Shaping a nanobody against a tail assembly chaperone

The starting design is a nanobody (VHH) that rests all three of its CDR loops on a tail assembly chaperone from Alphaproteobacteria. Every structure here, and every judgment about binding, comes from computational prediction rather than measurement.

Target sequence: MDFDDQLRRYFGTDDPTTVTPAALEAGIDRMKVDFGMEKDKGRKFALWALMYMLGAAPDLDVAFSDEADRNTARDFMDMMAKTQGGG

Starting nanobody: QVQLVESGGGLVQAGGSLRLSCAASGIPFSITVMAWYRQDPGKQRALVARIALLNVAVYDDSVKGRFTISRDNAKNTVHLQMNSLKPEDTAVYYCNARSPMGSPEYWGQGTQVTVSS

In silico complex, binder last:
Amino acid sequence: MDFDDQLRRYFGTDDPTTVTPAALEAGIDRMKVDFGMEKDKGRKFALWALMYMLGAAPDLDVAFSDEADRNTARDFMDMMAKTQGGG
Amino acid sequence: QVQLVESGGGLVQAGGSLRLSCAASGIPFSITVMAWYRQDPGKQRALVARIALLNVAVYDDSVKGRFTISRDNAKNTVHLQMNSLKPEDTAVYYCNARSPMGSPEYWGQGTQVTVSS
């Protein structure tokens, strides 16, 4: 999973803090369209995970029909909570 | 229950600085999107700054370079450092917390910032 490549694809930079709010919203909208059309489970999850880190992911029930995929997403959320520390 | 408690507002002269703080409890803070909004009388709340996971922060153009949002996951706090304040920065500032998926979303009670000329 290479988030830097995805950031460059959707935003033209691997540092989203340099992107205006309007451009961030537009790029996230494109990611949501691509997510809805994506058939490969790995690429679909990578898109969801990046949207989650940018603060704009679809709800798990909307994003994934398969419970196994939702559980994988929950495991990712748990991992992010540990990596983000102290809470 | 979820609580968001703002502090650090007040009266300051133009060109001065303030540091707003928001202490959060009852949420999974480290994976929560934290933000500061402002509200002018008769208007909708407007985003000032937002910080998501992995230090991803976004600013309104009017505050870029003057305001800095930061989070301390160990203390469950988010801060807004407000430098080079102008009279037009006068507003009620609200702490906002939401899931990266949009819901649930929570608001603080607000803290007044007044910048005199």

Numbering runs sequentially along each chain, not by an antibody scheme, and residues belong to the binder unless marked as the target's. In CDR1, Ser30 and Ile31 lie against the target helix carrying Met80, Ala81 and Gln84. In CDR2, Ala52, Leu53, Leu54 and Val56 cover target Tyr52, Met53 and Leu54. CDR3 follows a target loop, hydrogen bonding to its backbone at Gly55 and Ala57. Each variant is made from the template, the best design so far.

What does Ser30Glu + Ile31Thr + Val56Trp do to the starting design?

Result: Predicted affinity is higher, and this variant becomes the template. Trp56 keeps valine's contacts with target Pro16 and Leu54 and also reaches target Leu7, plausibly because its broad ring covers more of this hydrophobic patch. Glu30 adds target Gly85, while Thr31 gives up target Met80. No single mutation can be credited.

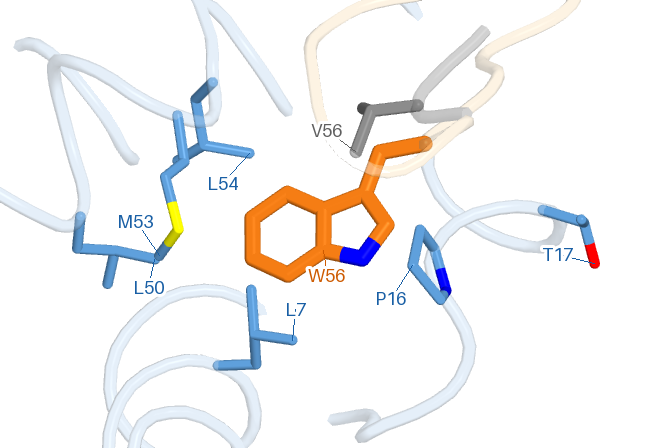
Val56Trp near target Leu7, Pro16 and Leu54, with the old side chain gray, the new one orange and target residues blue. The close-ups each come from a single predicted structure, whose polar contacts are dashed; some don't hold up in repeat predictions, and the text doesn't count them.

How does Arg50Ser, in CDR2, fare?

Result: Predicted binding is about the same, so the template stays. Arginine's hydrogen bonds to the backbone of target Leu54 and Gly55 disappear, but Arg98 gains one to target Gly55, which may compensate.

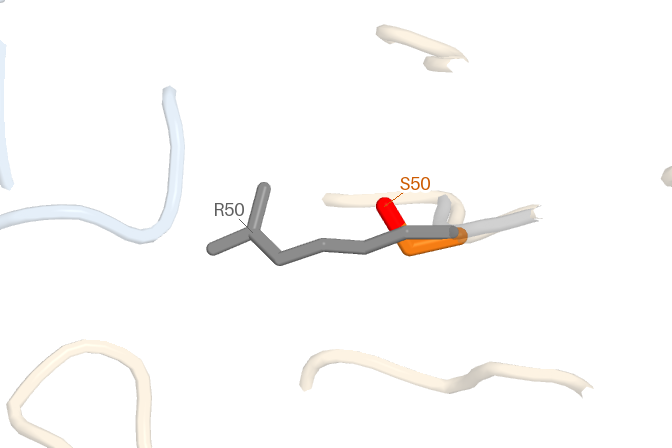
Arg50Ser, with the old binder laid onto the new pose.

What follows from Leu53Ile + Met101Gly, in CDR2 and CDR3?

Result: The variant is predicted to bind worse and is set aside. In the template, Leu53 sits against target Tyr52, Met53 and Met80, and Met101 spans target Ala57 through Leu60 and Met77. The variant cannot be placed reliably. Lost hydrophobic packing is a likely cause, though either mutation could be responsible.

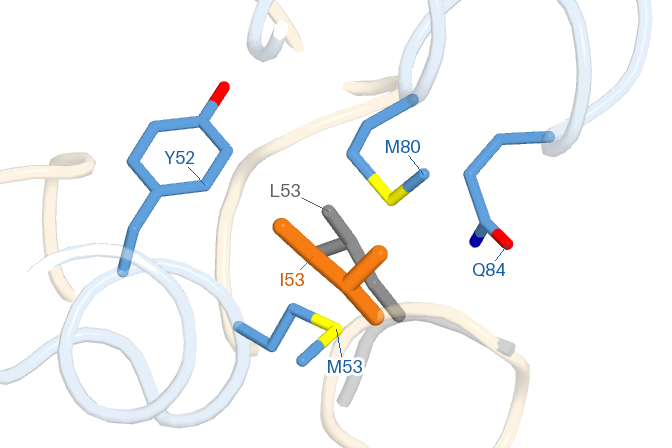
Leu53Ile beside target Tyr52, Met53, Met80 and Gln84.

What is the effect of Ser99Glu, in CDR3?

Result: The calculation favors it, and Glu99 joins the template. Serine has no lasting target contact and glutamate only grazes target Gly55, so direct contacts explain little. The benefit may be indirect: among other shifts, Glu30 gains a backbone hydrogen bond with target Gln84, and Arg50 meets target Leu24.

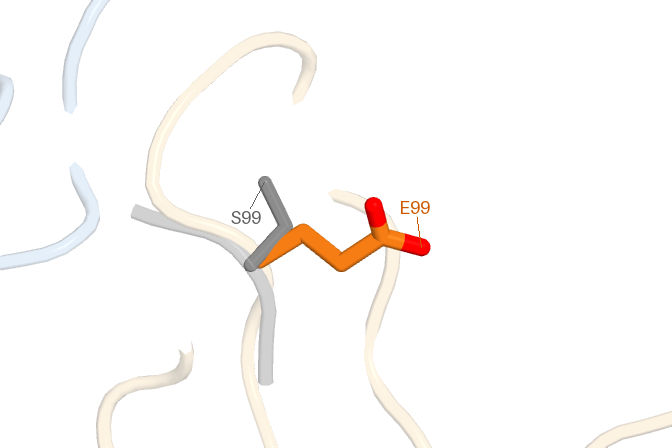
Ser99Glu in the binder's CDR3.

How does the neighboring Pro100Ala compare?

Result: By the model, this variant is more likely to bind, and it is carried forward. Like proline, alanine touches target Tyr52 and shares a backbone hydrogen bond with target Ala57. Elsewhere, Ser103 gains a hydrogen bond to target Gly55, and Glu30 reaches target Ala81. A small residue free of proline's ring may let the loop settle more comfortably.

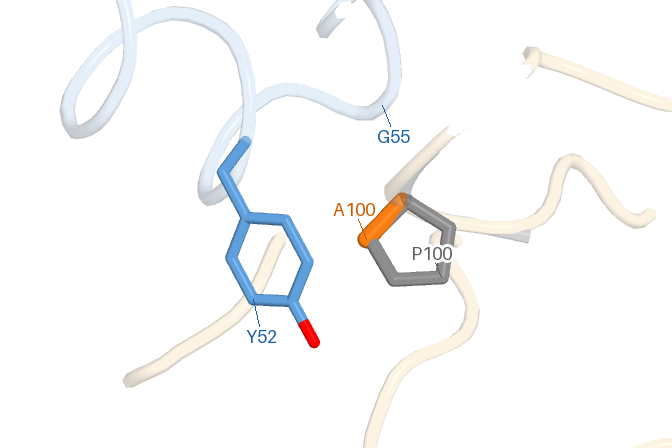
Pro100Ala next to target Tyr52 and Gly55.

What happens with Arg98Lys, which swaps one positive side chain for another in CDR3?

Result: Predicted affinity is essentially unchanged, and the template keeps arginine. Lysine only brushes target Gly55, where arginine rests against it. The Ser103 hydrogen bond and a salt bridge from Arg50 to target Glu25 vanish at no evident cost.

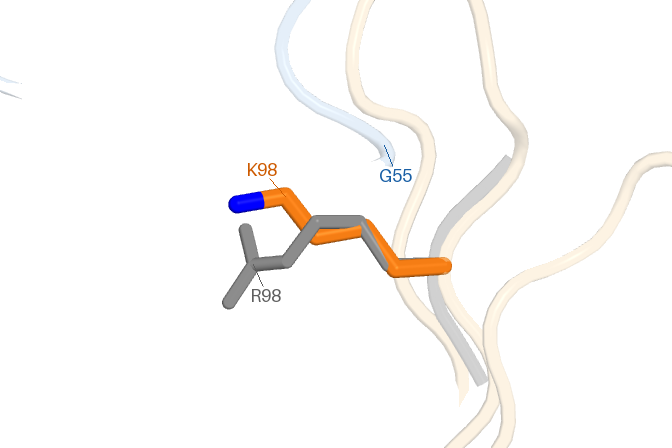
Arg98Lys beside target Gly55.

Where does Tyr59Gln + Gly102Asp, in CDR2 and CDR3, leave the design?

Result: The pair is disfavored by the calculation and dropped. Position 59 still skims target Pro21, and Asp102 preserves glycine's backbone hydrogen bond with target Ala57. However, Val33 loses target Leu54, Trp56 loses target Phe11, and the Arg50 salt bridge breaks. Repulsion between Asp102 and target Asp59 is possible, but the two mutations are not separated.

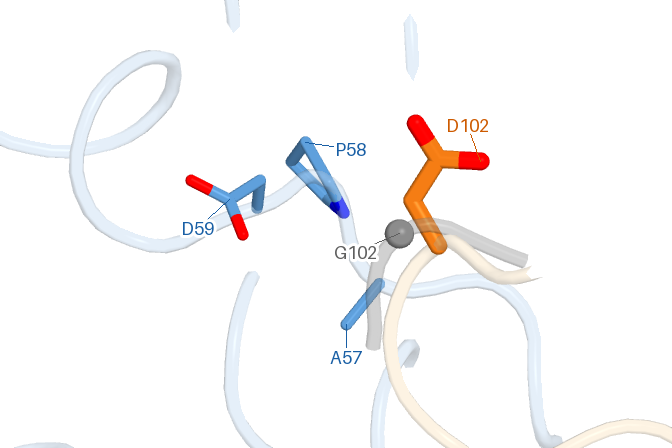
Gly102Asp alongside target Ala57, Pro58 and Asp59.

What comes of Glu99Asp, which keeps the charge on a shorter side chain?

Result: Predicted affinity is far lower, so Glu99 stays. The faint contact with target Gly55 goes, as do those of Val33 with target Leu54 and of Arg50 with target Leu24 and Glu25. Negative charge alone is apparently not enough, though this position's own contacts do not explain so large a drop.

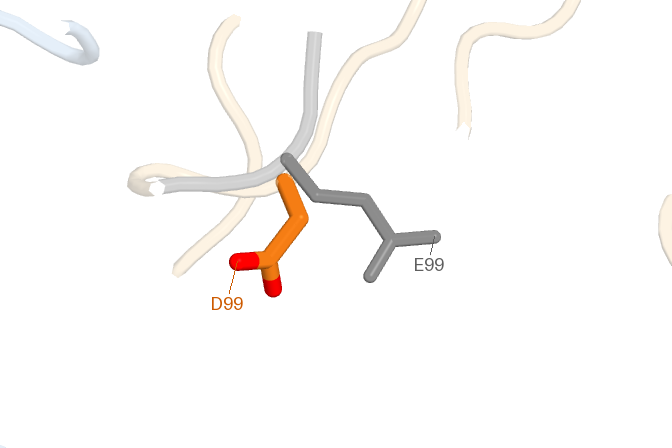
Glu99Asp in the binder's CDR3.

How does CDR3 respond to Arg98Lys + Ser103Pro?

Result: This variant is predicted to bind better, and both mutations enter the template. Lys98 lies against target Gly55 and hydrogen bonds to its backbone, while Pro103 gives up serine's bond there and lightly touches target Asp59. Since Arg98Lys alone makes no real difference on the same template, proline supplies the gain, at least alongside lysine. It may stiffen the loop so that the amine points toward the target backbone.

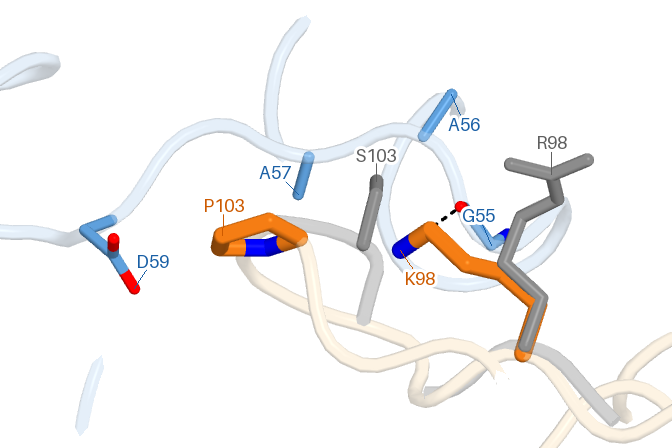
Arg98Lys + Ser103Pro near target Gly55, Ala56, Ala57 and Asp59.

What does Lys98Thr do in this setting?

Result: The calculation strongly disfavors it, and lysine remains. Threonine hardly reaches target Gly55 and makes no hydrogen bond there, probably because it is too short. Val33 also loses target Leu54.

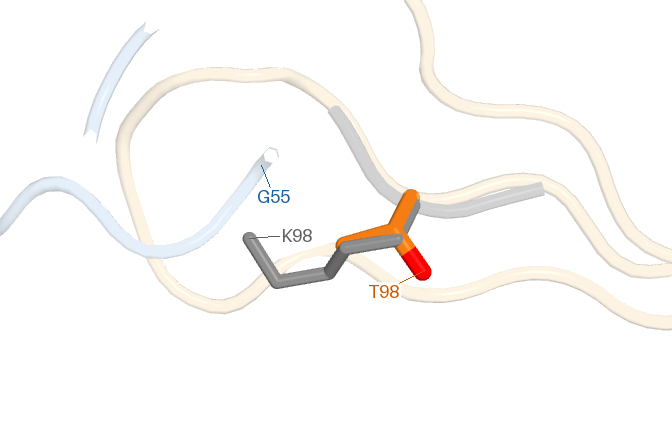
Lys98Thr beside target Gly55.

How does Gly102Tyr fare?

Result: It is much less likely to bind, by the model, and is not kept. Tyrosine loses the backbone hydrogen bond with target Ala57 and merely grazes target Asp59, while Val33 and Ala52 part from target Leu54. Glycine and aspartate both allow that bond, suggesting that the bulky ring displaces the loop.

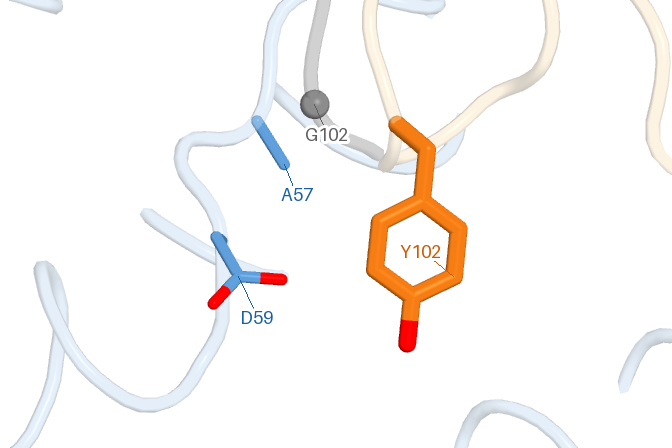
Gly102Tyr near target Ala57 and Asp59.

What is the effect of Ala100Ile?

Result: Predicted binding is far worse, leaving the template unchanged. Alanine fits against target Tyr52 with its backbone bonded to target Ala57, whereas isoleucine yields no trustworthy arrangement. A branched side chain may not fit where the backbones run so close.

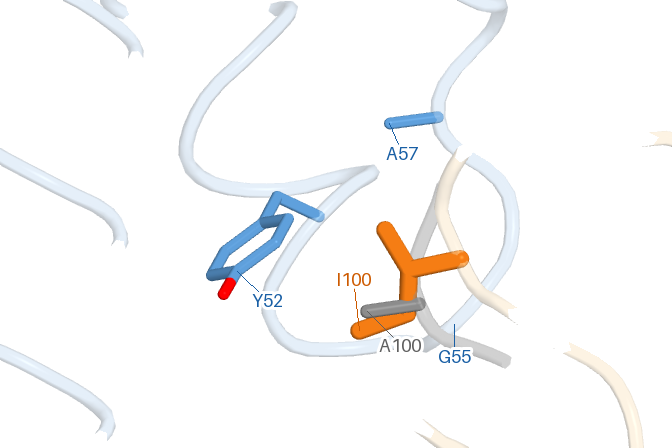
Ala100Ile among target Tyr52, Gly55 and Ala57.

Back in CDR1, what does Glu30Tyr bring?

Result: Computed affinity is lower, so Glu30 is retained. Tyrosine keeps the backbone hydrogen bond with target Gln84 but trades target Ala81 for Gly85. Trp56 gains target Leu50 while losing target Phe3 and Phe11, so the cost may come from a shift across the interface.

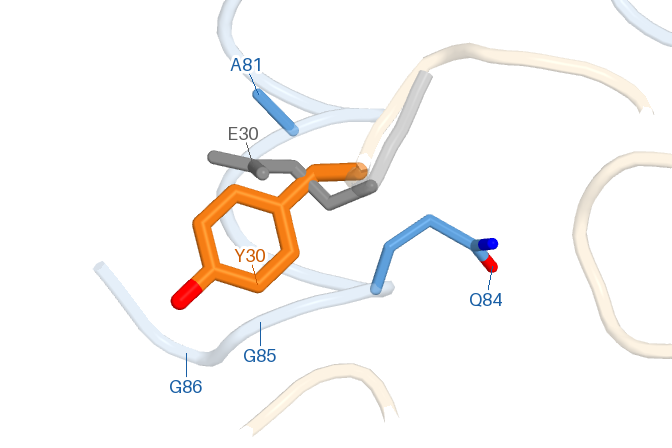
Glu30Tyr beside target Ala81, Gln84, Gly85 and Gly86.

What follows from Leu53Phe + Tyr59Asp + Lys98Ile?

Result: The variant is predicted to bind far worse and is discarded, with no dependable placement to inspect. Isoleucine's side chain cannot make lysine's hydrogen bond to target Gly55, and phenylalanine may crowd leucine's site by target Tyr52 and Met80. Tyr59 has only a marginal contact to lose, but each mutation's share is unknown.

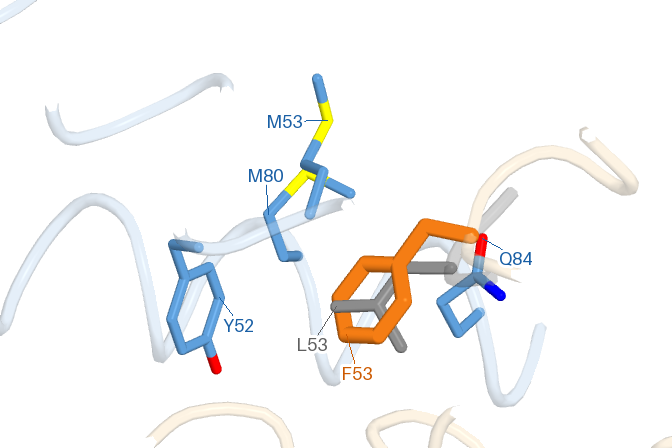
Leu53Phe among target Tyr52, Met53, Met80 and Gln84.

How does Ala100Leu compare with the template?

Result: Predicted affinity is much lower, and alanine stays. Leucine branches farther from the backbone than isoleucine, yet it too leaves the complex uncertain. This suggests that size is the limit beside target Tyr52.

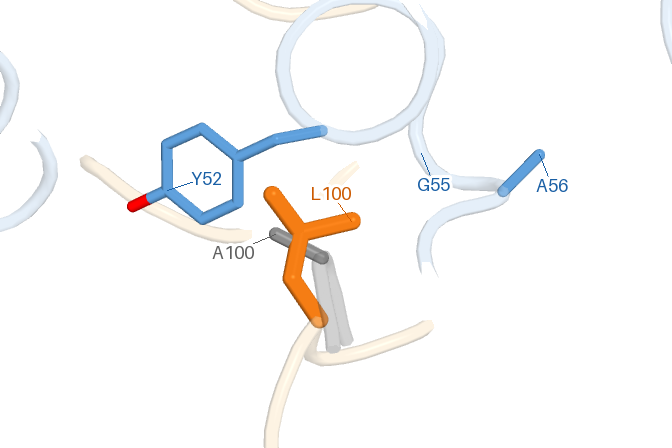
Ala100Leu near target Tyr52, Gly55 and Ala56.

What happens with Glu30Ser + Val58Glu + Met101Gly, one mutation in each CDR?

Result: The combination is heavily disfavored by the calculation, which finds no convincing fit, and the template stands. Serine shortens the residue facing target Ala81 and Gln84. Glutamate puts a charge where Val58 meets target Thr20, Pro21 and Leu24, and glycine removes methionine's reach to target Leu60 and Met77. Any of these could contribute.

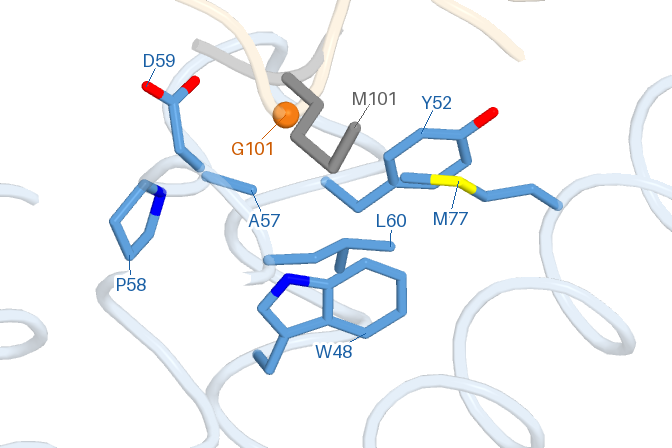
Met101Gly with target Trp48, Tyr52, Asp59, Leu60 and Met77.

The best design overall is therefore Ser30Glu + Ile31Thr + Val56Trp + Arg98Lys + Ser99Glu + Pro100Ala + Ser103Pro. It is predicted to bind far better than the start, with a confidently modelled interface.

Final nanobody: QVQLVESGGGLVQAGGSLRLSCAASGIPFETTVMAWYRQDPGKQRALVARIALLNWAVYDDSVKGRFTISRDNAKNTVHLQMNSLKPEDTAVYYCNAKEAMGPPEYWGQGTQVTVSS

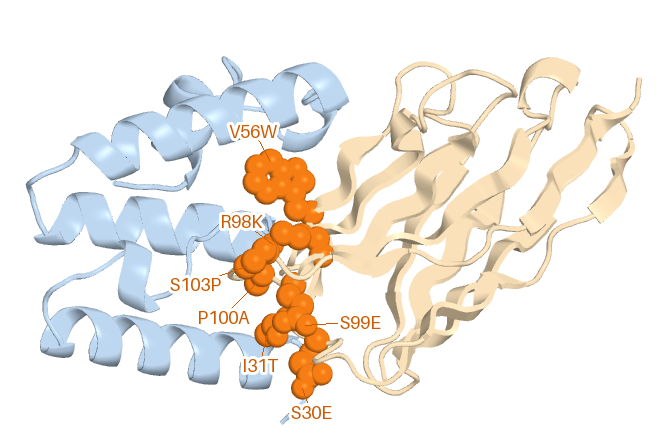
The final complex, with the target pale blue, the binder pale orange and side chains that differ from the start as orange spheres.

Against this target, the predictions favor a CDR3 that closely follows the backbone of target Gly55 to Ala57. That means a long hydrogen bond donor at 98, best seen as lysine paired with Pro103, along with glutamate at 99, a small alanine at 100 and glycine at 102.

They also favor designs with hydrophobic packing around that loop: Met101 against target Leu60 and Met77, Leu53 against target Tyr52 and Met80, Val58 against target Pro21 and Leu24, and Trp56 across target Phe3, Leu7, Phe11, Pro16 and Leu54. None of these four positions is varied alone, so their individual importance is inferred. By target Gln84, glutamate is preferred to tyrosine at 30.

The predictions argue against bulk at 100 or 102, shorter side chains at 98 or 99 and, less certainly, replacing Leu53 or Met101.